# Editing a minibinder against a glutaredoxin

A binder at this site on a glutaredoxin protein faces mixed chemistry: it must cover exposed leucine and aromatic side chains while accommodating the hydroxyls, backbone groups and charges beside them. Burying nonpolar surface is generally favorable, but a polar group taken out of water needs a new partner.

Target sequence: MEKITGRNAGEIKLYALSTCGWCRLTRQLLAELGVAYEFEYVDLLTGDERAKALKALAALNPSSSFPTMVIRGNKVIIGYKEAEIREVLKA

Starting binder, 67 residues: GDDEDFDIPAQARAFAAFVREELEARRPKSRGRVERLIRLARRAKTMRTYSRYHREIIRILIRIILQ

Modelled complex:
Amino acid sequence: MEKITGRNAGEIKLYALSTCGWCRLTRQLLAELGVAYEFEYVDLLTGDERAKALKALAALNPSSSFPTMVIRGNKVIIGYKEAEIREVLKA
Amino acid sequence: GDDEDFDIPAQARAFAAFVREELEARRPKSRGRVERLIRLARRAKTMRTYSRYHREIIRILIRIILQ
């Protein structure tokens, strides 16, 4: 996963596609909030790496939709949930 | 703001290329349905409409990839 520097609001992982508009908005929101996070553009992976990422996503989100964010290893936010993301990650 | 920054035609072309690569490699029977959904995504006027078709295509494609 690619790592983005920022303030430590706990572990944040974002499963995304580079062609997904809601994923772009989610990254813009995380940048506005200034939080450190890591993300993967799954469509830019190939072969086994892509298959592994899709299996991990399916285990977290049965709909396998994008974006899917995992916060502190246990909270899963599916889709662009601006109000929820702001509340969970506020300083 | 956010809708203004999303170039639907460019994103749809990139997405279509990704999807077609998978369709050619796997030749699934759902190819025709997926191709129609791609055409709808390319014609979308809003990010919300584009994203609806994009999500449906991805749902189908992930099933194909993971089988």

The binder's first and third helices meet the target loop from Leu17 to Cys20. The third helix also spans from target Trp22 to Leu54, and the binder's N-terminal loop lies near target Gly21 and Arg24.

All structures and outcomes here are computed rather than measured, with each edit judged by how a structure prediction model rates the interface. Every variant is made from the incumbent, the best binder so far.

## 1. p.Phe6Val

What happens when Phe6, in the binder's N-terminal loop, becomes valine?

Predicted binding is reduced. The phenyl ring rests against target Cys20, Gly21 and Arg24, whereas the valine variant cannot be placed reliably. Valine is still nonpolar but probably too short to cover this patch.

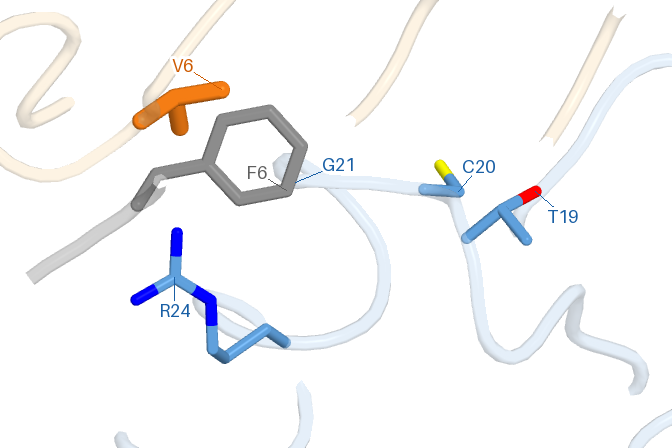
The p.Phe6Val site, with the old side chain in gray, the new one in orange, and target Thr19, Cys20, Gly21 and Arg24 in blue. In every panel, a dashed line is a polar contact in that particular model; the text counts only contacts that most of the models share.

## 2. p.Asp5Ser

Does it matter if the neighboring loop residue, Asp5, becomes serine?

The edit is predicted to be neutral and is not kept. Aspartate only grazes target Gln28, and serine finds no lasting partner, so this charge seems to contribute little.

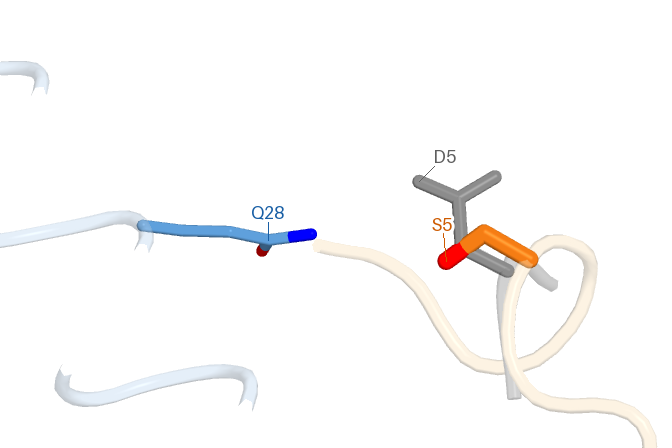
The p.Asp5Ser edit beside target Gln28.

## 3. p.Ala14Ile, p.Phe18Lys and p.Tyr50Trp

How does the binder fare with isoleucine and lysine in helix 1 and tryptophan in helix 3?

It scores far below the incumbent, and its placement is uncertain. Originally, Ala14 brushes target Thr19, Phe18 lies against target Asp43 and Arg50, and Tyr50 hydrogen-bonds to the Thr19 backbone. Crowding near Thr19 or repulsion between lysine and Arg50 could contribute, but no single edit can be blamed.

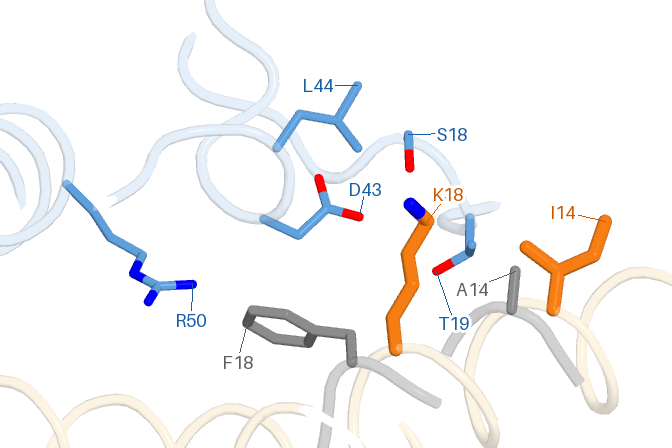
The p.Phe18Lys and p.Ala14Ile edits near target Thr19, Asp43 and Arg50.

## 4. p.Phe6Asp

What if loop position 6 carries a negative charge near target Arg24?

The calculation disfavors it. Aspartate could in principle pair with arginine, but no dependable arrangement emerges to replace the ring's contacts with target Cys20, Gly21 and Arg24. A small carboxylate seems a poor substitute for a broad nonpolar face.

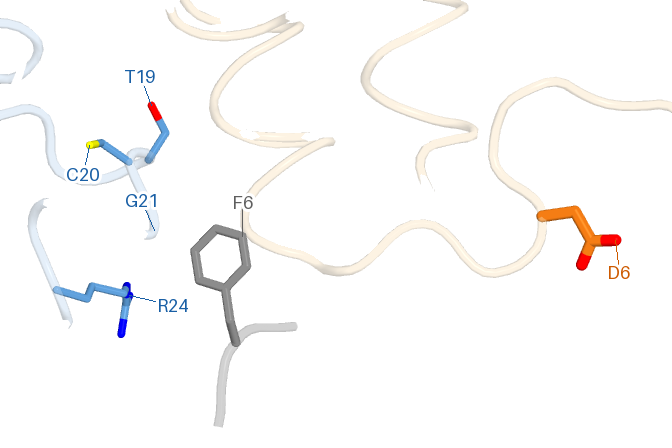
The p.Phe6Asp variant laid onto the earlier pose, with target Cys20, Gly21 and Arg24.

## 5. p.Ser51Arg

What follows from exchanging Ser51 in helix 3 for arginine?

Predicted binding is sharply reduced. Serine sits against target Trp22 and hydrogen-bonds to it, while the arginine variant has no trustworthy placement. The long, charged side chain probably lacks room beside the indole ring.

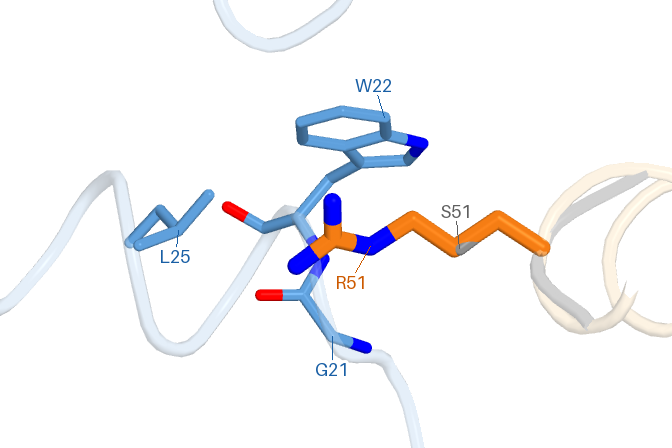
The p.Ser51Arg variant superimposed on the earlier pose, near target Gly21, Trp22 and Leu25.

## 6. p.Phe6Ser

How does a small, uncharged serine serve at loop position 6?

It gives a poorer predicted binder, with no well-defined docking. Valine, aspartate and serine all fall short, suggesting that the ring's coverage of target Cys20, Gly21 and Arg24 is what counts.

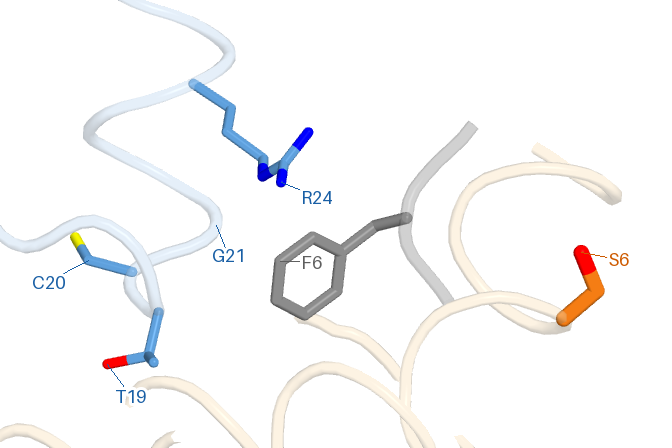
The p.Phe6Ser variant overlaid on the earlier pose, with target Cys20, Gly21 and Arg24.

## 7. p.Asp2Leu

What is the effect of leucine in place of Asp2, near the binder's N-terminus?

Predicted binding is essentially unchanged, and the starting design remains the incumbent. Aspartate has no stable partner, whereas leucine reaches target Leu25 and Gln28. An added contact need not bring a gain, perhaps especially on a mobile chain end.

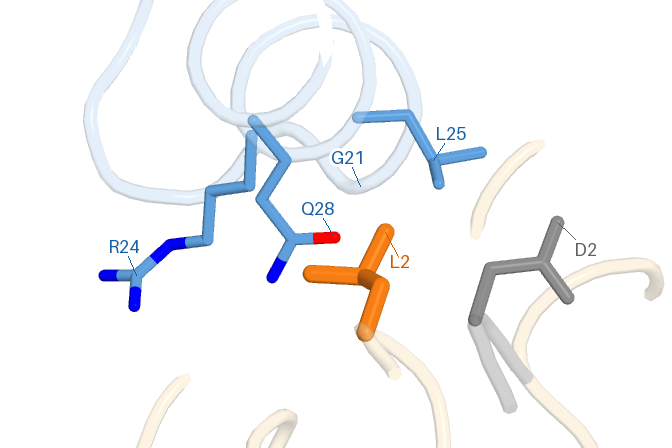
The p.Asp2Leu edit with target Arg24, Leu25 and Gln28.

## 8. p.Phe18Gln, p.Glu22Leu and p.Ser51Leu

Where does a variant land with glutamine and leucine in helix 1 and another leucine in helix 3?

It scores far below the incumbent and cannot be positioned with confidence. The edits remove the ring lying on target Asp43 and Arg50, a salt bridge to Arg50, and the hydroxyl bonded to target Trp22. Their separate costs are unknown.

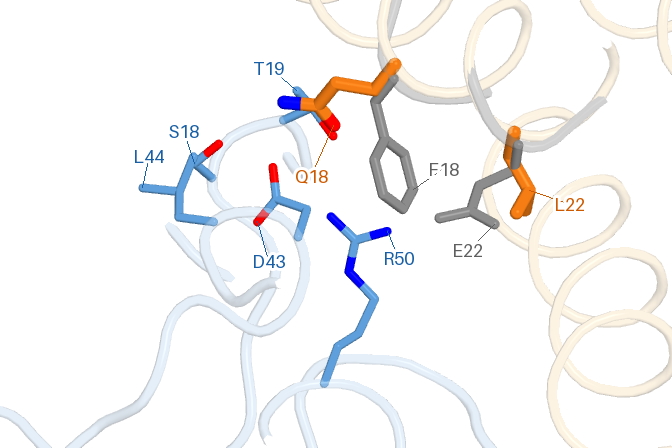
The p.Phe18Gln and p.Glu22Leu edits laid onto the earlier pose, near target Asp43 and Arg50.

## 9. p.His54Gln

What happens when glutamine replaces His54, where helix 3 crosses the target loop?

The calculation strongly favors this variant, which becomes the incumbent. Like histidine, glutamine touches target Leu17 and Cys20 and hydrogen-bonds to both the side chain and backbone of target Thr19. Its packing against Thr19 drops away, while binder Ile65 gains contact with target Ala51. The flexible amide may make the same bonds with less strain, though the contacts alone do not explain so large a gain.

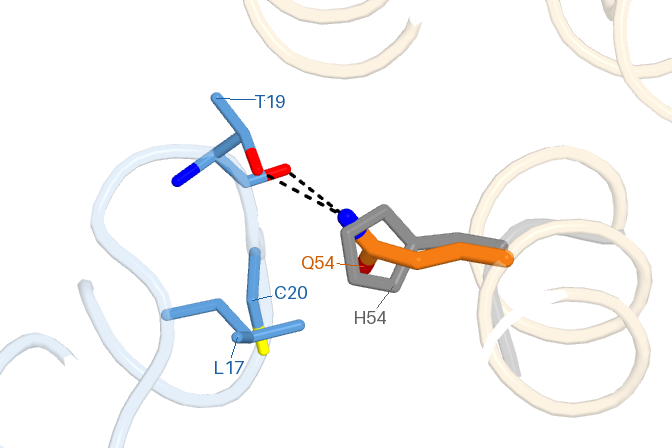
The p.His54Gln edit among target Leu17, Thr19 and Cys20.

## 10. p.Gln11Thr

With Gln54 in place, what does shortening Gln11 in helix 1 to threonine do?

Predicted binding is improved, and the edit is carried forward. Both residues lie against target Thr19. Binder Arg48 now meets target Trp22, but binder Phe6 loses target Cys20, binder Arg55 loses target Ser65, and binder Ser51 loses its hydrogen bond to Trp22. A compact residue may fit better here, although these mixed changes give no clear cause.

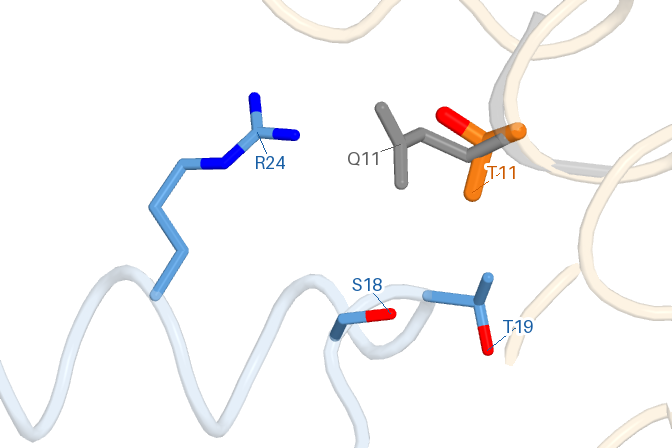
The p.Gln11Thr edit near target Ser18, Thr19 and Arg24.

## 11. p.Phe6Leu, p.Phe15Val and p.Ile62Val

How do smaller nonpolar residues fare in the loop, helix 1 and helix 3 together?

The combination is predicted to be severely deleterious, leaving the binding geometry unresolved. In the incumbent, Phe6 covers target Gly21 and Arg24, Phe15 meets target Thr19, and Ile62 meets target Leu54 and Ser64. Trimming all three may sacrifice too much buried surface.

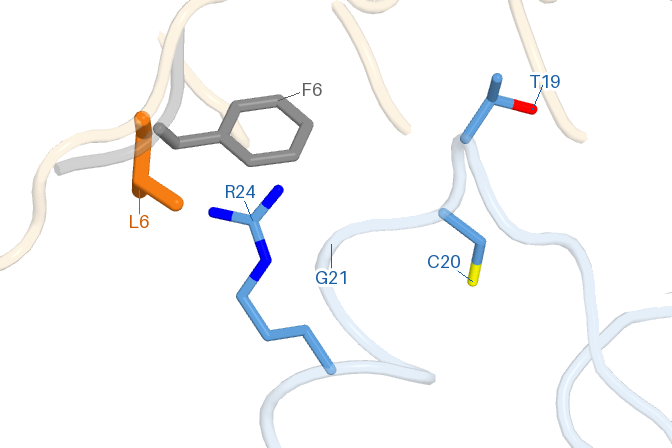
The p.Phe6Leu edit overlaid on the earlier pose, with target Cys20, Gly21 and Arg24.

## 12. p.Met47Leu

What comes of replacing Met47 in helix 3 with leucine?

The variant scores below the incumbent. Leucine keeps methionine's contacts with target Gly21 and Trp22, but binder Arg48 no longer touches that tryptophan. A branched side chain may conform to this surface less well than flexible methionine.

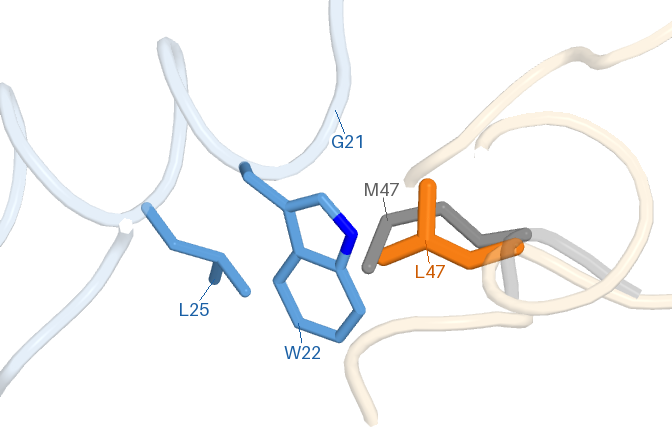
The p.Met47Leu edit beside target Gly21, Trp22 and Leu25.

## 13. p.Lys45Arg

Does arginine differ from lysine at position 45, in the loop before helix 3?

The two score about the same, so lysine stays. Neither holds a contact with the target. The hydrogen bond from binder Ser51 to target Trp22 reappears, without evident benefit.

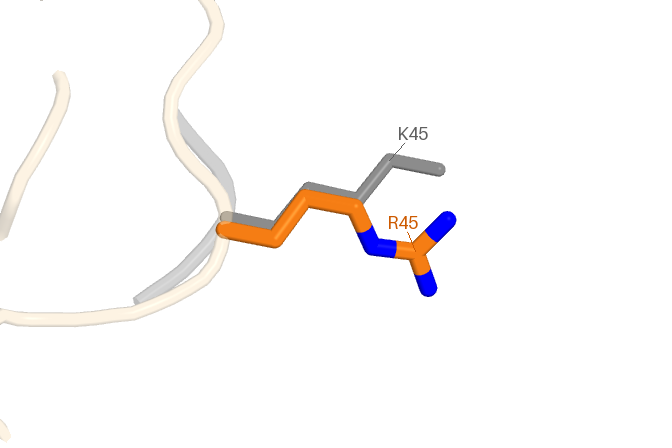
The p.Lys45Arg edit, with no target residue near enough to draw.

## 14. p.Phe15Leu

What results when Phe15 in helix 1 alone becomes leucine?

This is a much poorer predicted binder. Leucine still touches target Thr19, but binder Gln54 loses its hydrogen bond to that residue's backbone. The larger ring may support the geometry of this neighboring polar contact.

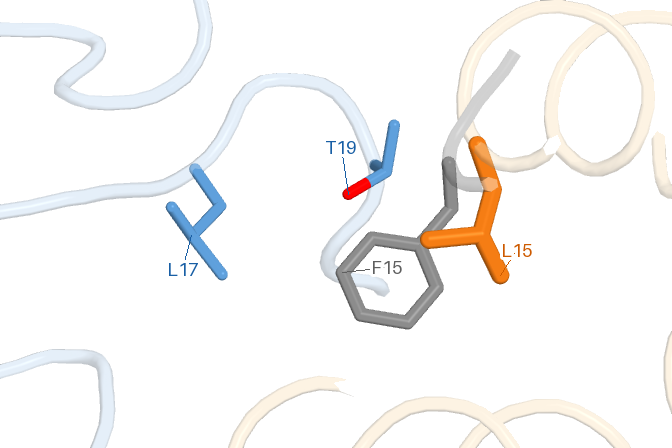
The p.Phe15Leu edit with target Leu17 and Thr19.

## 15. p.Tyr50Val

How does valine compare with Tyr50 in helix 3?

It is heavily disfavored by the calculation, which finds no reliable placement. Tyrosine hydrogen-bonds to the backbone of target Thr19, and valine has neither the reach nor the hydroxyl to do so. The lost bond, the lost bulk or both may be responsible.

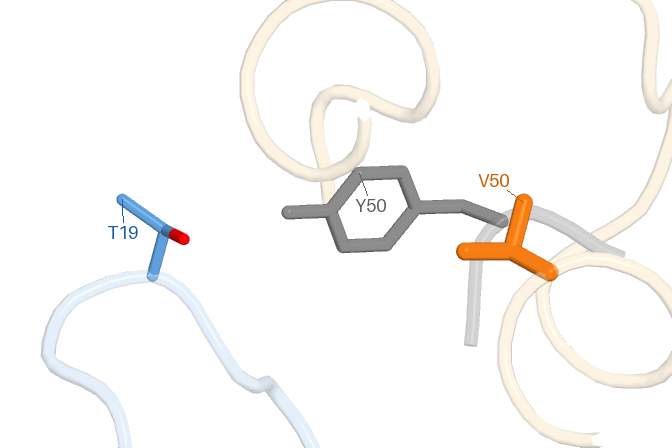
The p.Tyr50Val edit beside target Thr19.

## 16. p.Thr11Glu, p.Arg59Glu and p.Ile62Arg

What if glutamate enters helix 1 while glutamate and arginine enter helix 3?

Predicted binding is greatly reduced, and the docking becomes uncertain. Beforehand, Thr11 contacts target Thr19, Arg59 skims target Ser63, and Ile62 rests on target Leu54 and Ser64. Burying new charges could be costly, but this variant cannot separate the edits.

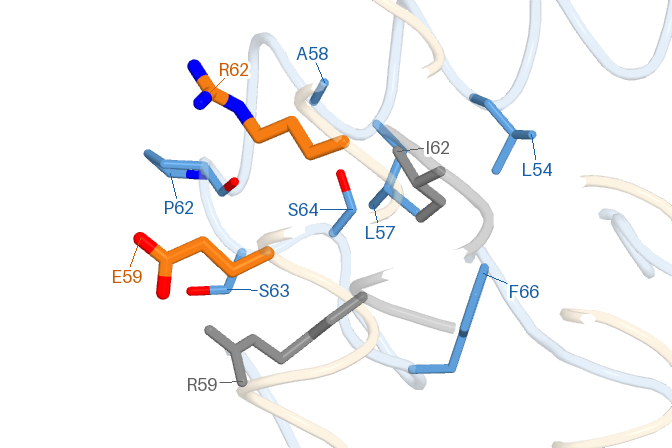
The p.Ile62Arg and p.Arg59Glu edits near target Leu54, Ser63, Ser64 and Phe66.

## 17. p.Thr11Glu

What does the glutamate at position 11 do by itself?

It is predicted to be strongly deleterious. Glutamate keeps threonine's contact with target Thr19 and adds contact with target Cys20, a hydrogen bond to the Gly21 backbone and a salt bridge to Arg24. Binder Phe6 also gains target Trp22 and Leu25, and binder Ala14 gains Thr19. However, binder Phe15, Met47 and Arg48 lose target Thr19, Gly21 and Trp22, respectively. The new interactions may come at the expense of more valuable packing.

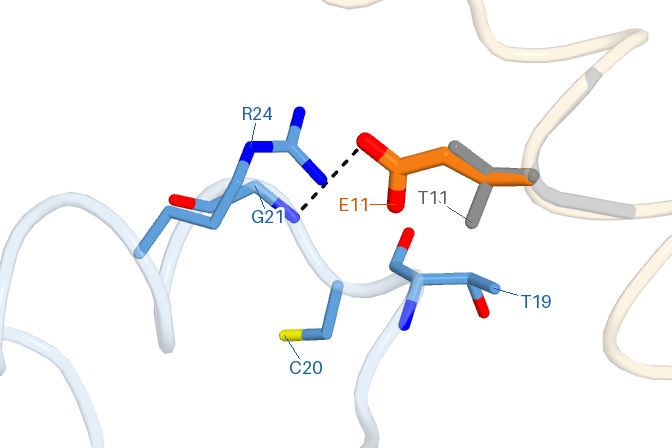
The p.Thr11Glu edit, with the old binder laid onto the new pose, near target Thr19, Cys20, Gly21 and Arg24.

## 18. p.Ala14Gly, p.Leu40Ala and p.Ile58Thr

What is the result of shrinking one residue in each helix?

The variant scores far below the incumbent, and the binder shifts. Ile58 lies against target Leu17 and Phe66, whereas threonine meets target Ser64. Position 14 still only grazes target Thr19, and position 40 stays off the interface. Binder Phe15 moves from Thr19 to Leu17, and Phe6 gains target Trp22 and Leu25, while binder Met47 and Arg48 lose target Gly21 and Trp22, respectively. Lost nonpolar contact and a less stable fold are both plausible causes.

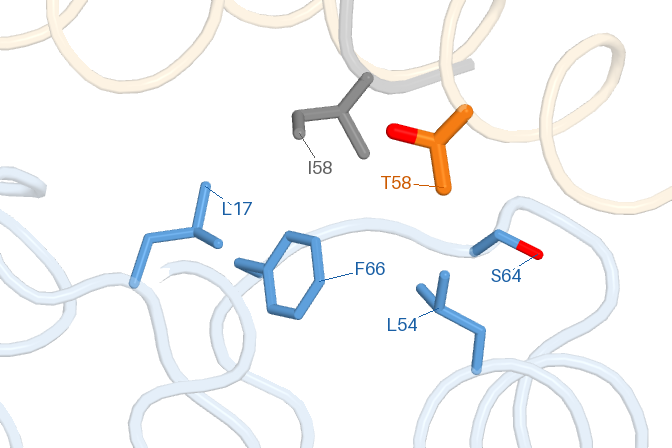
The p.Ile58Thr edit among target Leu17, Leu54, Ser64 and Phe66.

## 19. p.Ile8Val, p.Thr11Asn and p.Ile62Val

How do valine and asparagine in helix 1 fare alongside valine in helix 3?

Together they are predicted to be beneficial, and the variant becomes the incumbent. Asn11 keeps the contact with target Thr19 and adds a hydrogen bond to target Arg24. Val62 retains target Ser64 but not Leu54, and position 8 has no steady partner before or after. Binder Phe6 regains target Cys20, and binder Ser51 again hydrogen-bonds to target Trp22. The neutral amide may engage Arg24 without disturbing nearby packing, but its share of the gain is not isolated.

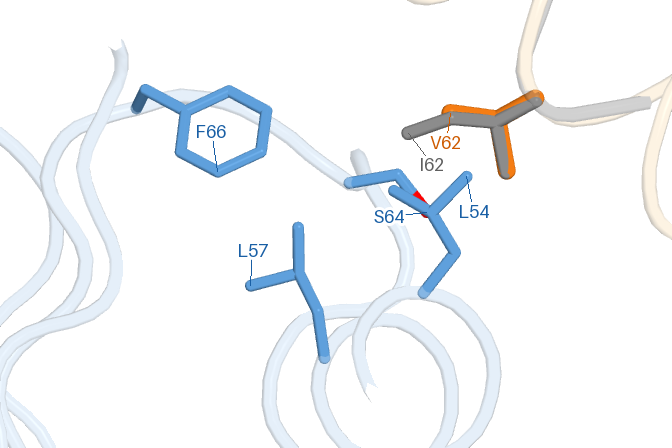
The p.Ile62Val edit near target Leu54, Leu57, Ser64 and Phe66.

## The resulting design

Variant 19 is the best overall. It carries p.Ile8Val, p.Gln11Asn, p.His54Gln and p.Ile62Val, scores far above the start, and has a confidently predicted interface.

Final sequence: GDDEDFDVPANARAFAAFVREELEARRPKSRGRVERLIRLARRAKTMRTYSRYQREIIRILVRIILQ

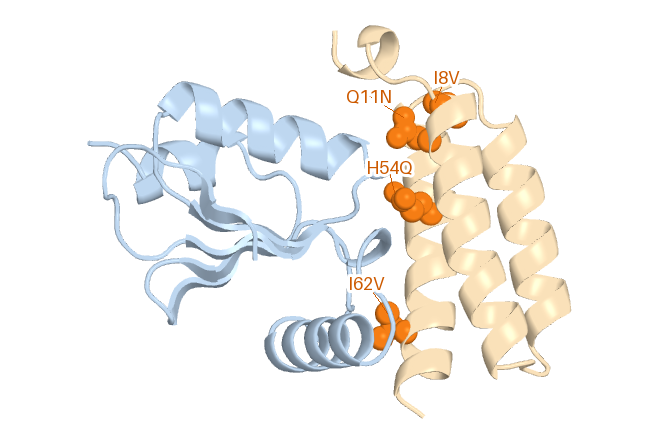
The whole final complex, with the target in pale blue, the binder in pale orange, and side chains that differ from the start as orange spheres.

## What this target wants from a binder

The predictions favor hydrogen bonds to target Thr19 surrounded by close packing. On the binder, this means glutamine at 54, the largest single-edit gain, with tyrosine at 50 and phenylalanine at 15. Position 11 does best with a compact, neutral polar residue: threonine, or asparagine in the final combination.

Around target Gly21, Trp22 and Arg24, the calculation prefers phenylalanine at binder position 6, flexible methionine at 47 and small serine at 51. The best design also sets Phe18, Glu21 and Glu22 against target Arg50, Ile58 against target Leu17 and Phe66, and Ile65 and Leu66 against target Leu54, though none of these binder positions is tested alone.

The predictions argue against shrinking the aromatic residues at 6, 15 and 50, placing a bulky residue at 51, or putting glutamate at 11, even though it forms a salt bridge. The edits tried at peripheral positions 2, 5 and 45 make little predicted difference.